# Shaping a minibinder against a flavodoxin

Target, a flavodoxin from Roseobacteraceae: MRPVILAYSFTGNNRLLAETLASKLGCPLVDVVPRAKRWPISIAIDLMLRRFPRIRPVDLPGHDHLLVIAPLWNRWIAHPMRAALRALGAEIGPYSFISLSGGVRPGQIEFVDEQLEQLTGQPPRNHWALYVEKLVPEDIRGTPKVSAYKVSPHELERYPEIGEIVGWAQAQP

Starting binder, 63 residues: QELTEEEKEFIKEIKAEYDKFAYSGDYSDDSDDDFDPNDPELLQRFLRFMLDMRRSGDLEYFV

Backbone model:
């Protein structure tokens, strides 16, 4: 398998996830790059208006599977990544979706899968959802402090999903 | 609908952040739409949206 990672990160946690997986898989990592500086208020405006922010063109090296990595905001795939997925459309090919977000929300997996299918015309082969709440002290779970939490590299290794993703990719013909 | 004192403080904070974004100029190449953050109708829609998210428990801080 020749994977490529396409990633978007706002606070850096999903960047660390993408870099860790790229290193373990020995594959290229391509960033989604918004054209303007993104603020927390930009995210709320995107949620309200259901916008597609302007992004720089996505140029992917040759691959047979795309690993899409992005945070979720109020169950929405981060809007810069939604813009990238729309731009790829049906030409995305076989892909998997991976997210590191704040916490579990009812119906979130299904809602994200609906978004992915609407944007690309096809379901992902795999969907892995990682949650910051599983790493943080109990007293900050479900609070705004989760958004400020910086995942360390060794904490990231504690997610069983890391081994599952790498094991799956390495087992493919 | 009547605002609680906590909601009034929340609206003030959100408006202050909206105004900072408006003055930054970073919105100007942010999307394909002509977004005018100085449009008072857009500001009112945004404040209502944020209040509704807070009241519903849908407000989420970004990771």

The target site centres on a greasy helix running from Pro40 to Leu49, flanked by loops bearing Trp39, Trp73 and several arginines. All structures and binding effects here are computed, not measured.

Each design is built on and compared with the baseline, the best design so far. Mutated residues belong to the binder, and the partners they touch belong to the target.

## The charged loops and the tail

Design 1 puts proline in place of Asp32, leucine in place of Arg45 and histidine in place of Asp58. The aspartates form salt bridges with Arg54 and Arg105 respectively, while Arg45 grazes Met48 and Leu49. Is it at least as good as the baseline?

Prediction: No, it falls far short. No reliable pose emerges, perhaps because two charge pairs disappear together.

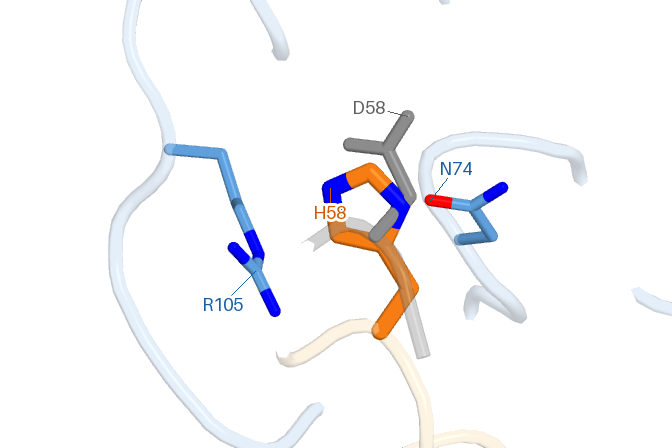
Histidine in place of Asp58 near Asn74 and Arg105, with the old side chain gray, the new one orange and target residues blue. Only one of the repeated predictions is pictured each time, with dashes for its possible hydrogen bonds; some don't hold up in repeat predictions, and the text doesn't count them.

Design 2 has glutamine in place of Asp32, the partner of Arg54, and lysine in place of the lightly engaged Arg45. Does binding weaken or strengthen?

Prediction: It weakens. Lys45 rests on Met48, and Gln32 still touches Arg54, but a neutral amide cannot form a salt bridge, which may explain the loss.

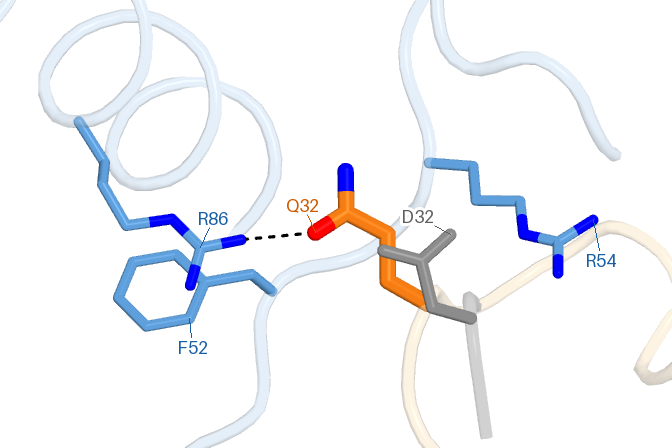
Glutamine in place of Asp32, with target Phe52, Arg54 and Arg86.

Design 3 puts glycine in place of Asp29, lysine in place of Glu60 and phenylalanine in place of Val63. Asp29 pairs with Arg35 and Arg54, Glu60 bonds to Arg105 and the Asn74 backbone, and Val63 touches Asn13. Is affinity gained or lost?

Prediction: It is gained, and this becomes the baseline. Phe63 nestles among Phe10, Pro40, Ile43, Trp73 and Ser147, with a backbone hydrogen bond to Gly102. Lys60 meets Gly142, and Gly29 skims Arg54. Burying the ring plausibly outweighs the lost salt bridges, though no mutation is tested alone.

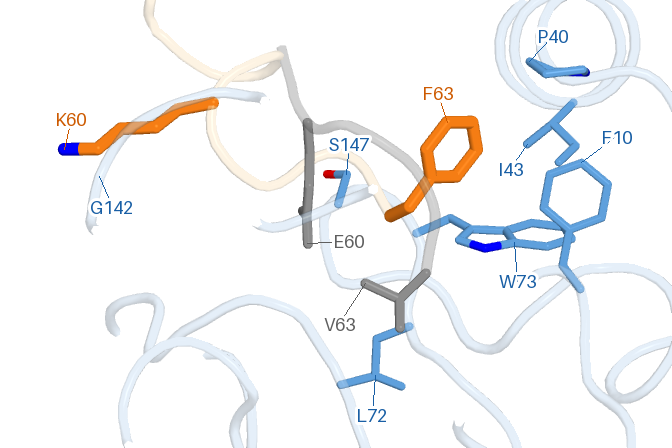
Phenylalanine in place of Val63 and lysine in place of Glu60 near target Phe10, Trp73 and Gly142, with the old binder laid onto the new pose.

## Around target Trp39 and the arginines

Design 4 has tryptophan in place of Asp26, which touches Lys37 and hydrogen-bonds to Trp39, and lysine in place of Met50, which lies on Ala44. What is the verdict?

Prediction: Strongly detrimental. Trp26 touches Trp39 without the hydrogen bond, and binder Lys20 and Phe21 lose that ring. Lys50 hardly reaches Ala44, and its charge probably suits this nonpolar surface poorly.

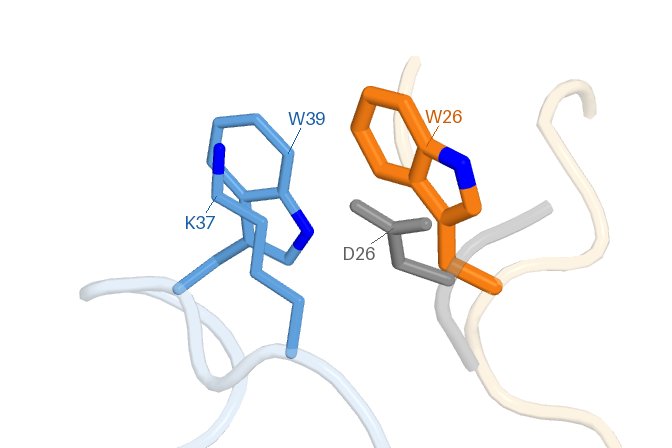
Tryptophan in place of Asp26, with target Lys37 and Trp39.

Design 5 puts glutamine in place of Ser24, which sits against Trp39, and phenylalanine in place of Asp58, which touches Asn74 and pairs with Arg105. Could this cost the binder some grip?

Prediction: Yes, the grip loosens greatly, leaving no dependable pose. Glutamine may crowd Trp39, and phenylalanine offers Arg105 no countercharge.

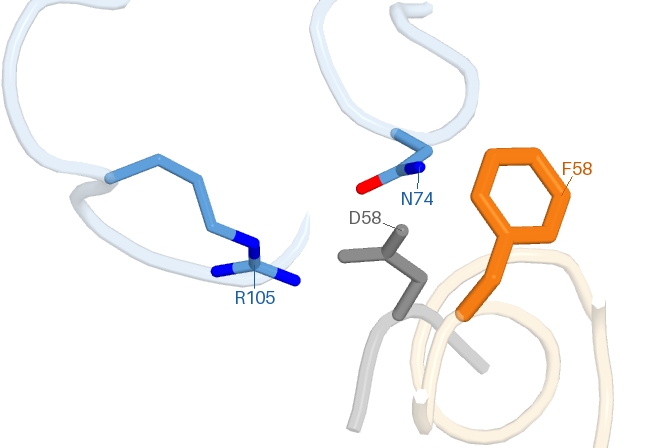
Phenylalanine in place of Asp58, with target Asn74 and Arg105.

Design 6 has alanine in place of both Asp30 and Asp58, and valine in place of Phe35. Asp30 pairs with Arg38 and Arg51, Asp58 pairs with Arg105, and Phe35 covers Ile45, Leu49 and Arg51. Does binding go down?

Prediction: Yes, steeply. Ala30 keeps a backbone bond to Arg54, but both positions lose their salt bridges, and Val35 only brushes Leu49 and Arg51. Lost charge pairing and thinner packing probably both count.

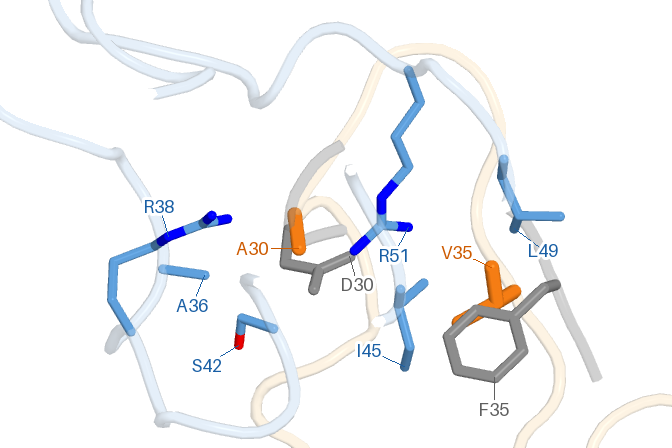
Alanine in place of Asp30 and valine in place of Phe35, with target Arg38, Ile45, Leu49 and Arg51.

Design 7 puts glutamate in place of Asp30, leucine in place of Asp32 and arginine in place of Tyr61. Asp30 holds Arg38 and Arg51, Asp32 now engages Phe52 and Arg86, and Tyr61 touches Gly102 and Gly103 while hydrogen-bonding to Glu133. Does it measure up to the baseline?

Prediction: No, it falls well below, with no trustworthy pose. Removing an acid and adding an arginine may sit badly with this positively charged site.

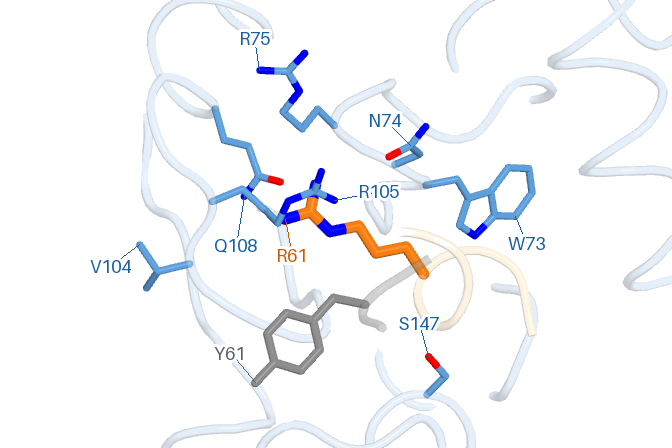
Arginine in place of Tyr61 near target Trp73, Asn74 and Arg105, with the variant laid onto the earlier design's pose.

## The hydrophobic face and its rim

Design 8 has glutamate in place of Lys20, leucine in place of Phe62 and isoleucine in place of Phe63. Lys20 lies on Trp39, Phe62 on Ile43, Ala44 and Leu47, and Phe63 in the pocket by Phe10 and Trp73. Is binding weaker or stronger?

Prediction: Neither; it is about steady, and the baseline stays. Glu20 still meets Trp39, Leu62 retains only Ala44, and Ile63 reaches Phe10, Pro40, Ile43 and Trp73. The pocket appears to accept a large aliphatic group as well as a ring.

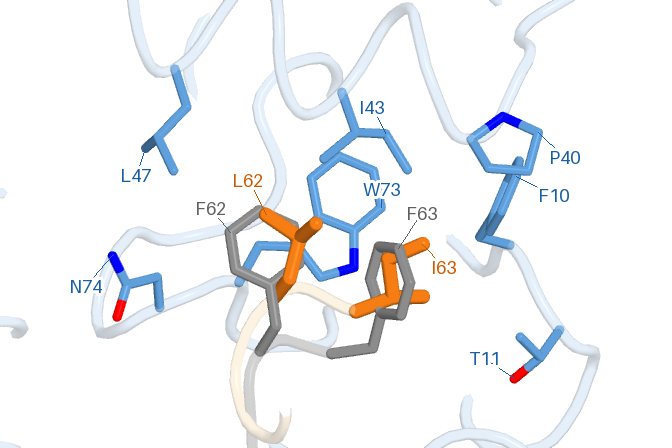
Isoleucine in place of Phe63 and leucine in place of Phe62, with target Phe10, Ile43, Leu47 and Trp73.

Design 9 puts glycine in place of Ser24, next to Trp39, and glutamine in place of Arg45, at the edge of Met48 and Leu49. Does affinity rise or fall?

Prediction: It falls sharply. Gln45 settles on Met48, but Gly24 scarcely touches Trp39, and binder Lys20 and Asp26 lose it too. Serine may help hold this cluster together.

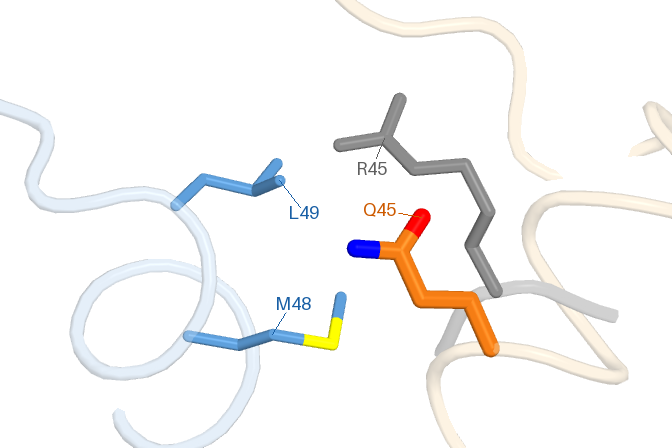
Glutamine in place of Arg45, with target Met48 and Leu49.

Design 10 has aspartate in place of Ser24, leucine in place of Asp26 and leucine in place of Met50. The first two flank Trp39, Asp26 with a hydrogen bond, and Met50 covers Ala44. How is it judged?

Prediction: Highly detrimental, with no credible pose. Leucine's side chain cannot hydrogen-bond to Trp39, a possible cause, although the other mutations may contribute.

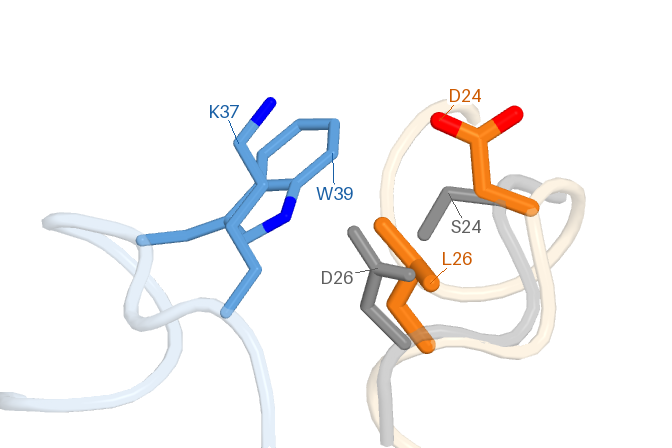
Leucine in place of Asp26 and aspartate in place of Ser24 near target Lys37 and Trp39, with the variant laid onto the earlier design's pose.

Design 11 puts glutamate in place of Lys20, on Trp39, and phenylalanine in place of Leu42, which just reaches Met48 and Leu49. Might the grip suffer?

Prediction: No, it tightens, and both mutations enter the baseline. Glu20 stays on Trp39, while Phe42 lies firmly against Met48 and Leu49. The larger ring plausibly closes a gap, though the charge reversal could also help near so many arginines.

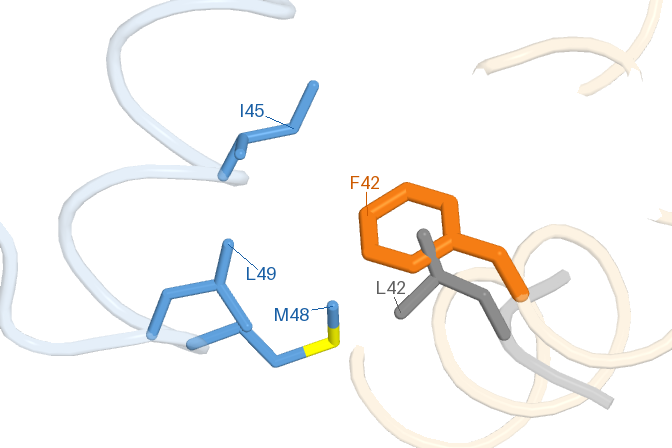
Phenylalanine in place of Leu42, with target Ile45, Met48 and Leu49.

Design 12 has glutamine in place of Asp32, tyrosine in place of Phe35 and serine in place of Tyr61. In this baseline Asp32 pairs with Arg54, Phe35 touches Ile45 and Arg51, and Tyr61 leans on Gly103 and Arg105. Does binding drop?

Prediction: Yes, a long way. Tyr35 adds Leu49, but Gln32 trades its salt bridge for contact with Phe52, and Ser61 barely reaches Asn74 and Arg105. Binder Asp30 and Asp58 also lose Arg51 and Arg105 respectively, suggesting a wider disruption of charge pairing.

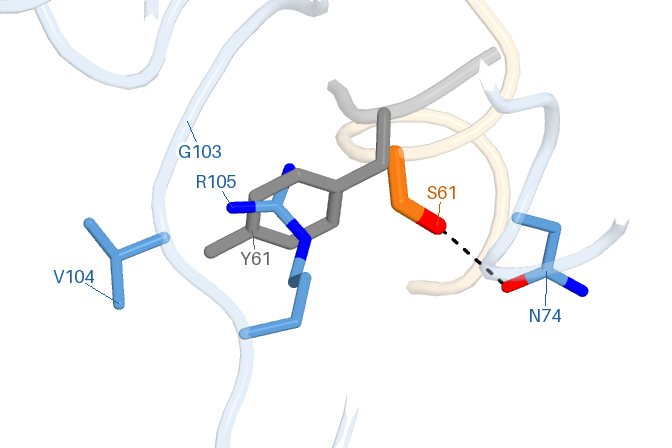
Serine in place of Tyr61, with target Asn74, Gly103 and Arg105.

Design 13 puts histidine in place of Ser28, methionine in place of Gly29 and glutamine in place of Arg45. Ser28 has no lasting partner, Gly29 skims Ala36 and Arg54, and Arg45 skims Met48 and Leu49. Does it clear the bar set by the baseline?

Prediction: No, it falls short. His28 and Met29 make only glancing contacts, Gln45 rests on Met48, and binder Asp30 loses Ala36. These small shifts offer no clear explanation.

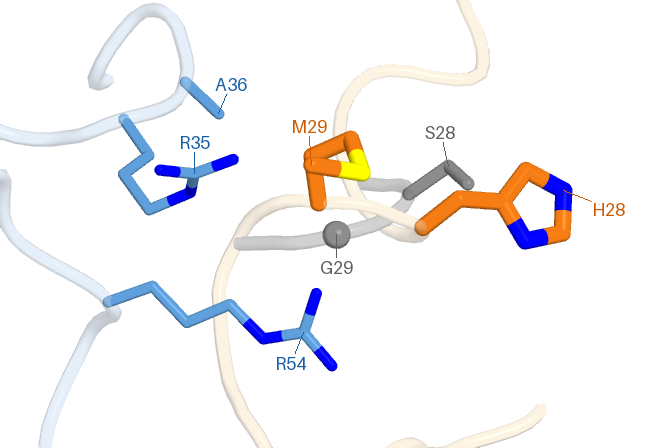
Methionine in place of Gly29 and histidine in place of Ser28, with target Arg35, Ala36 and Arg54.

## Along the target helix

Design 14 has tyrosine in place of Phe21, which covers Trp39, Ile41 and Ile45, and leucine in place of Phe62, which covers Ile43, Ala44 and Leu47. Is binding strengthened or weakened?

Prediction: Weakened. Tyr21 keeps its partners and adds Ser42, Leu62 holds only Leu47, and binder Asp32 loses its bridge to Arg54. The cause is uncertain, since Leu62 also appears in the neutral design 8.

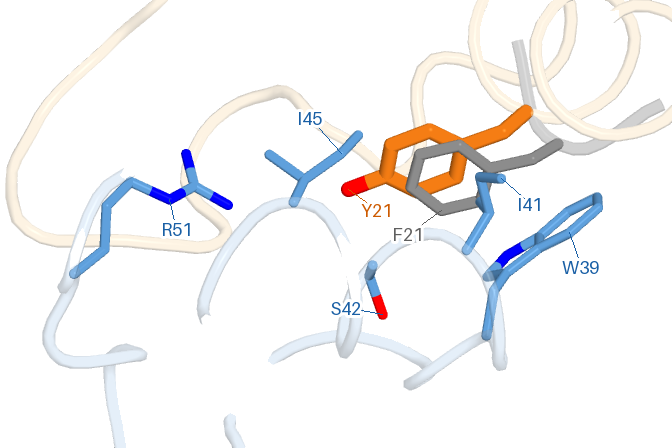
Tyrosine in place of Phe21, with target Trp39, Ile41, Ser42 and Ile45.

Design 15 puts glycine in place of Phe49, which presses on Leu47 and Met48, and isoleucine in place of Met53, which grazes Leu47 and Asn74. Does it gain or lose affinity?

Prediction: It loses a great deal. Both new residues make only faint contact, and binder Phe42 slips off Met48. Glycine probably leaves a cavity and destabilizes the binder's second helix.

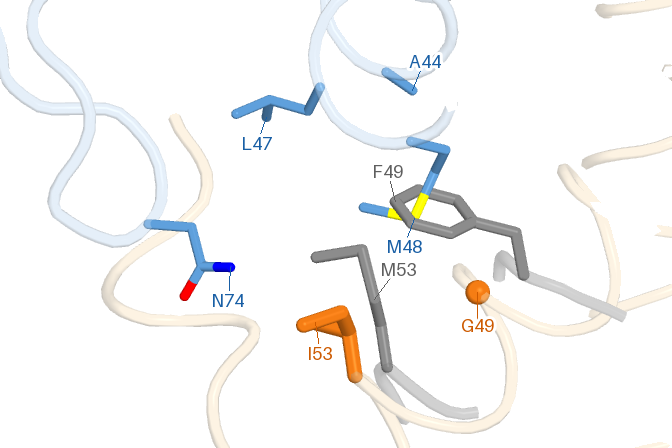
Glycine in place of Phe49 and isoleucine in place of Met53, with target Leu47, Met48 and Asn74.

Design 16 has methionine in place of Ile14, which brushes Ile41, and proline in place of Met50, which sits on Ala44. What is the verdict here?

Prediction: Severely detrimental, and no convincing pose forms. Proline lacks a backbone NH and probably distorts the binder helix that faces the target.

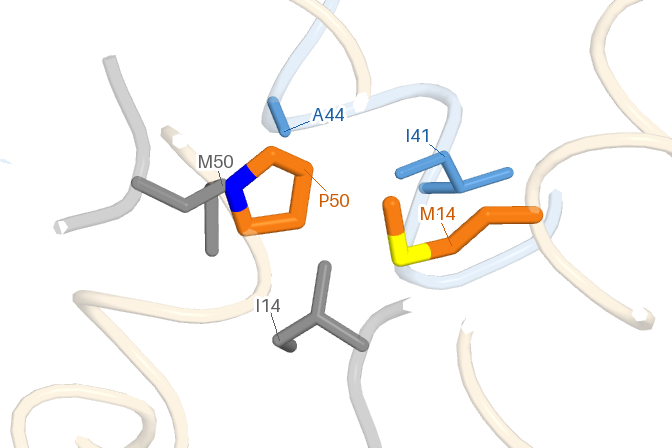
Proline in place of Met50 and methionine in place of Ile14, with target Ile41 and Ala44.

Design 17 puts tyrosine in place of Phe21, lysine in place of Ser28 and leucine in place of Phe35. Phe21 spans Trp39, Ile41 and Ile45, Ser28 has no regular partner, and Phe35 touches Ile45 and Arg51. Could the grip loosen?

Prediction: No, it tightens, and this becomes the baseline. Tyr21 keeps the same partners, Lys28 grazes Ala36, and Leu35 holds Ile45. Binder Asp33 gains a salt bridge to Arg51, and Phe42 reaches Ile45. Leucine may make room for these contacts, but credit cannot be assigned to one mutation.

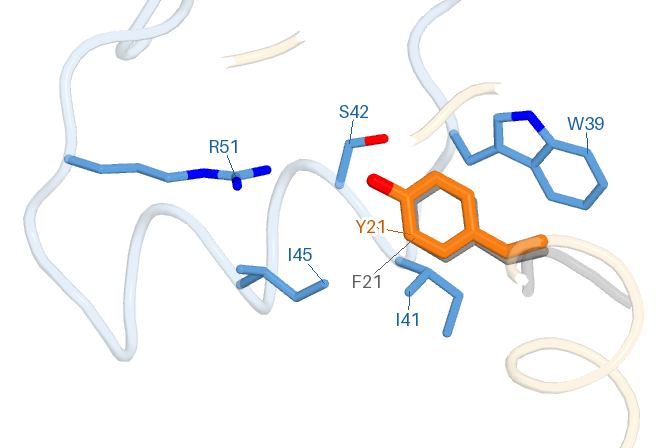
Tyrosine in place of Phe21, with target Trp39, Ile41, Ile45 and Arg51.

Design 18 has leucine in place of Ile11, arginine in place of Asp19 and leucine in place of Phe62. Of these, only Phe62 steadily touches the target, at Ala44 and Leu47. Does binding decline?

Prediction: No, it stays roughly level, and the baseline is kept. Leu11 and Arg19 remain out of contact, and Leu62 keeps Leu47. Although binder Phe63 loses Trp73, enough hydrophobic packing apparently survives.

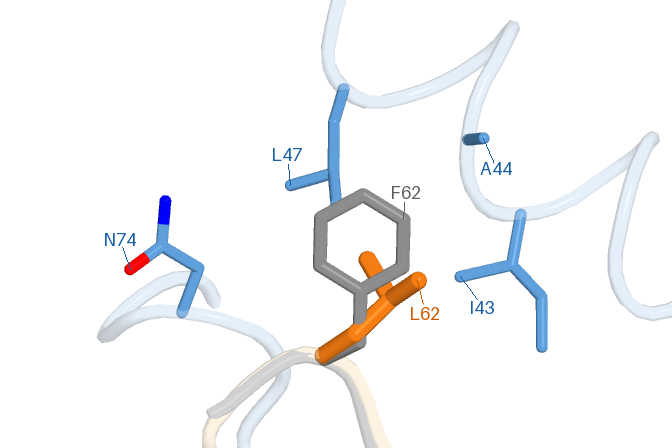
Leucine in place of Phe62, with target Ile43, Ala44 and Leu47.

## What this target wants

Design 17 is the best overall, predicted to bind far better than the start. It carries the mutations from designs 3, 11 and 17.

Its sequence: QELTEEEKEFIKEIKAEYDEYAYSGDYKGDSDDDLDPNDPEFLQRFLRFMLDMRRSGDLKYFF

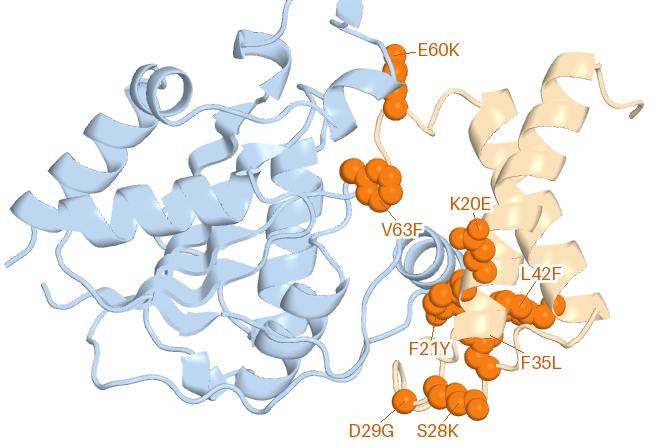
The whole final complex, with the target pale blue, the binder pale orange and side chains that differ from the start as orange spheres.

The predictions favor broad nonpolar coverage of the target helix by binder Tyr21, Leu35, Phe42, Phe46, Phe49 and Met50. Position 63 suits a large hydrophobe, phenylalanine or isoleucine, in the pocket by target Phe10 and Trp73. Position 62 can tolerate leucine, though with no sign of gain.

Around that core, they favor keeping binder Ser24 and Asp26 against target Trp39, and Tyr61 beside target Arg105. Binder aspartates 30, 32, 33 and 58 supply the countercharge for target Arg38, Arg51, Arg54 and Arg105, whereas the acids at 29 and 60 appear dispensable.

The predictions disfavor removing the acids at 30, 32 or 58, disturbing the cluster around target Trp39, and putting glycine or proline in the binder's second helix. Every design replacing binder Met50 or Arg45 also does worse, although Arg45 hardly touches the target. Because mutations always come in groups, these preferences remain inferences.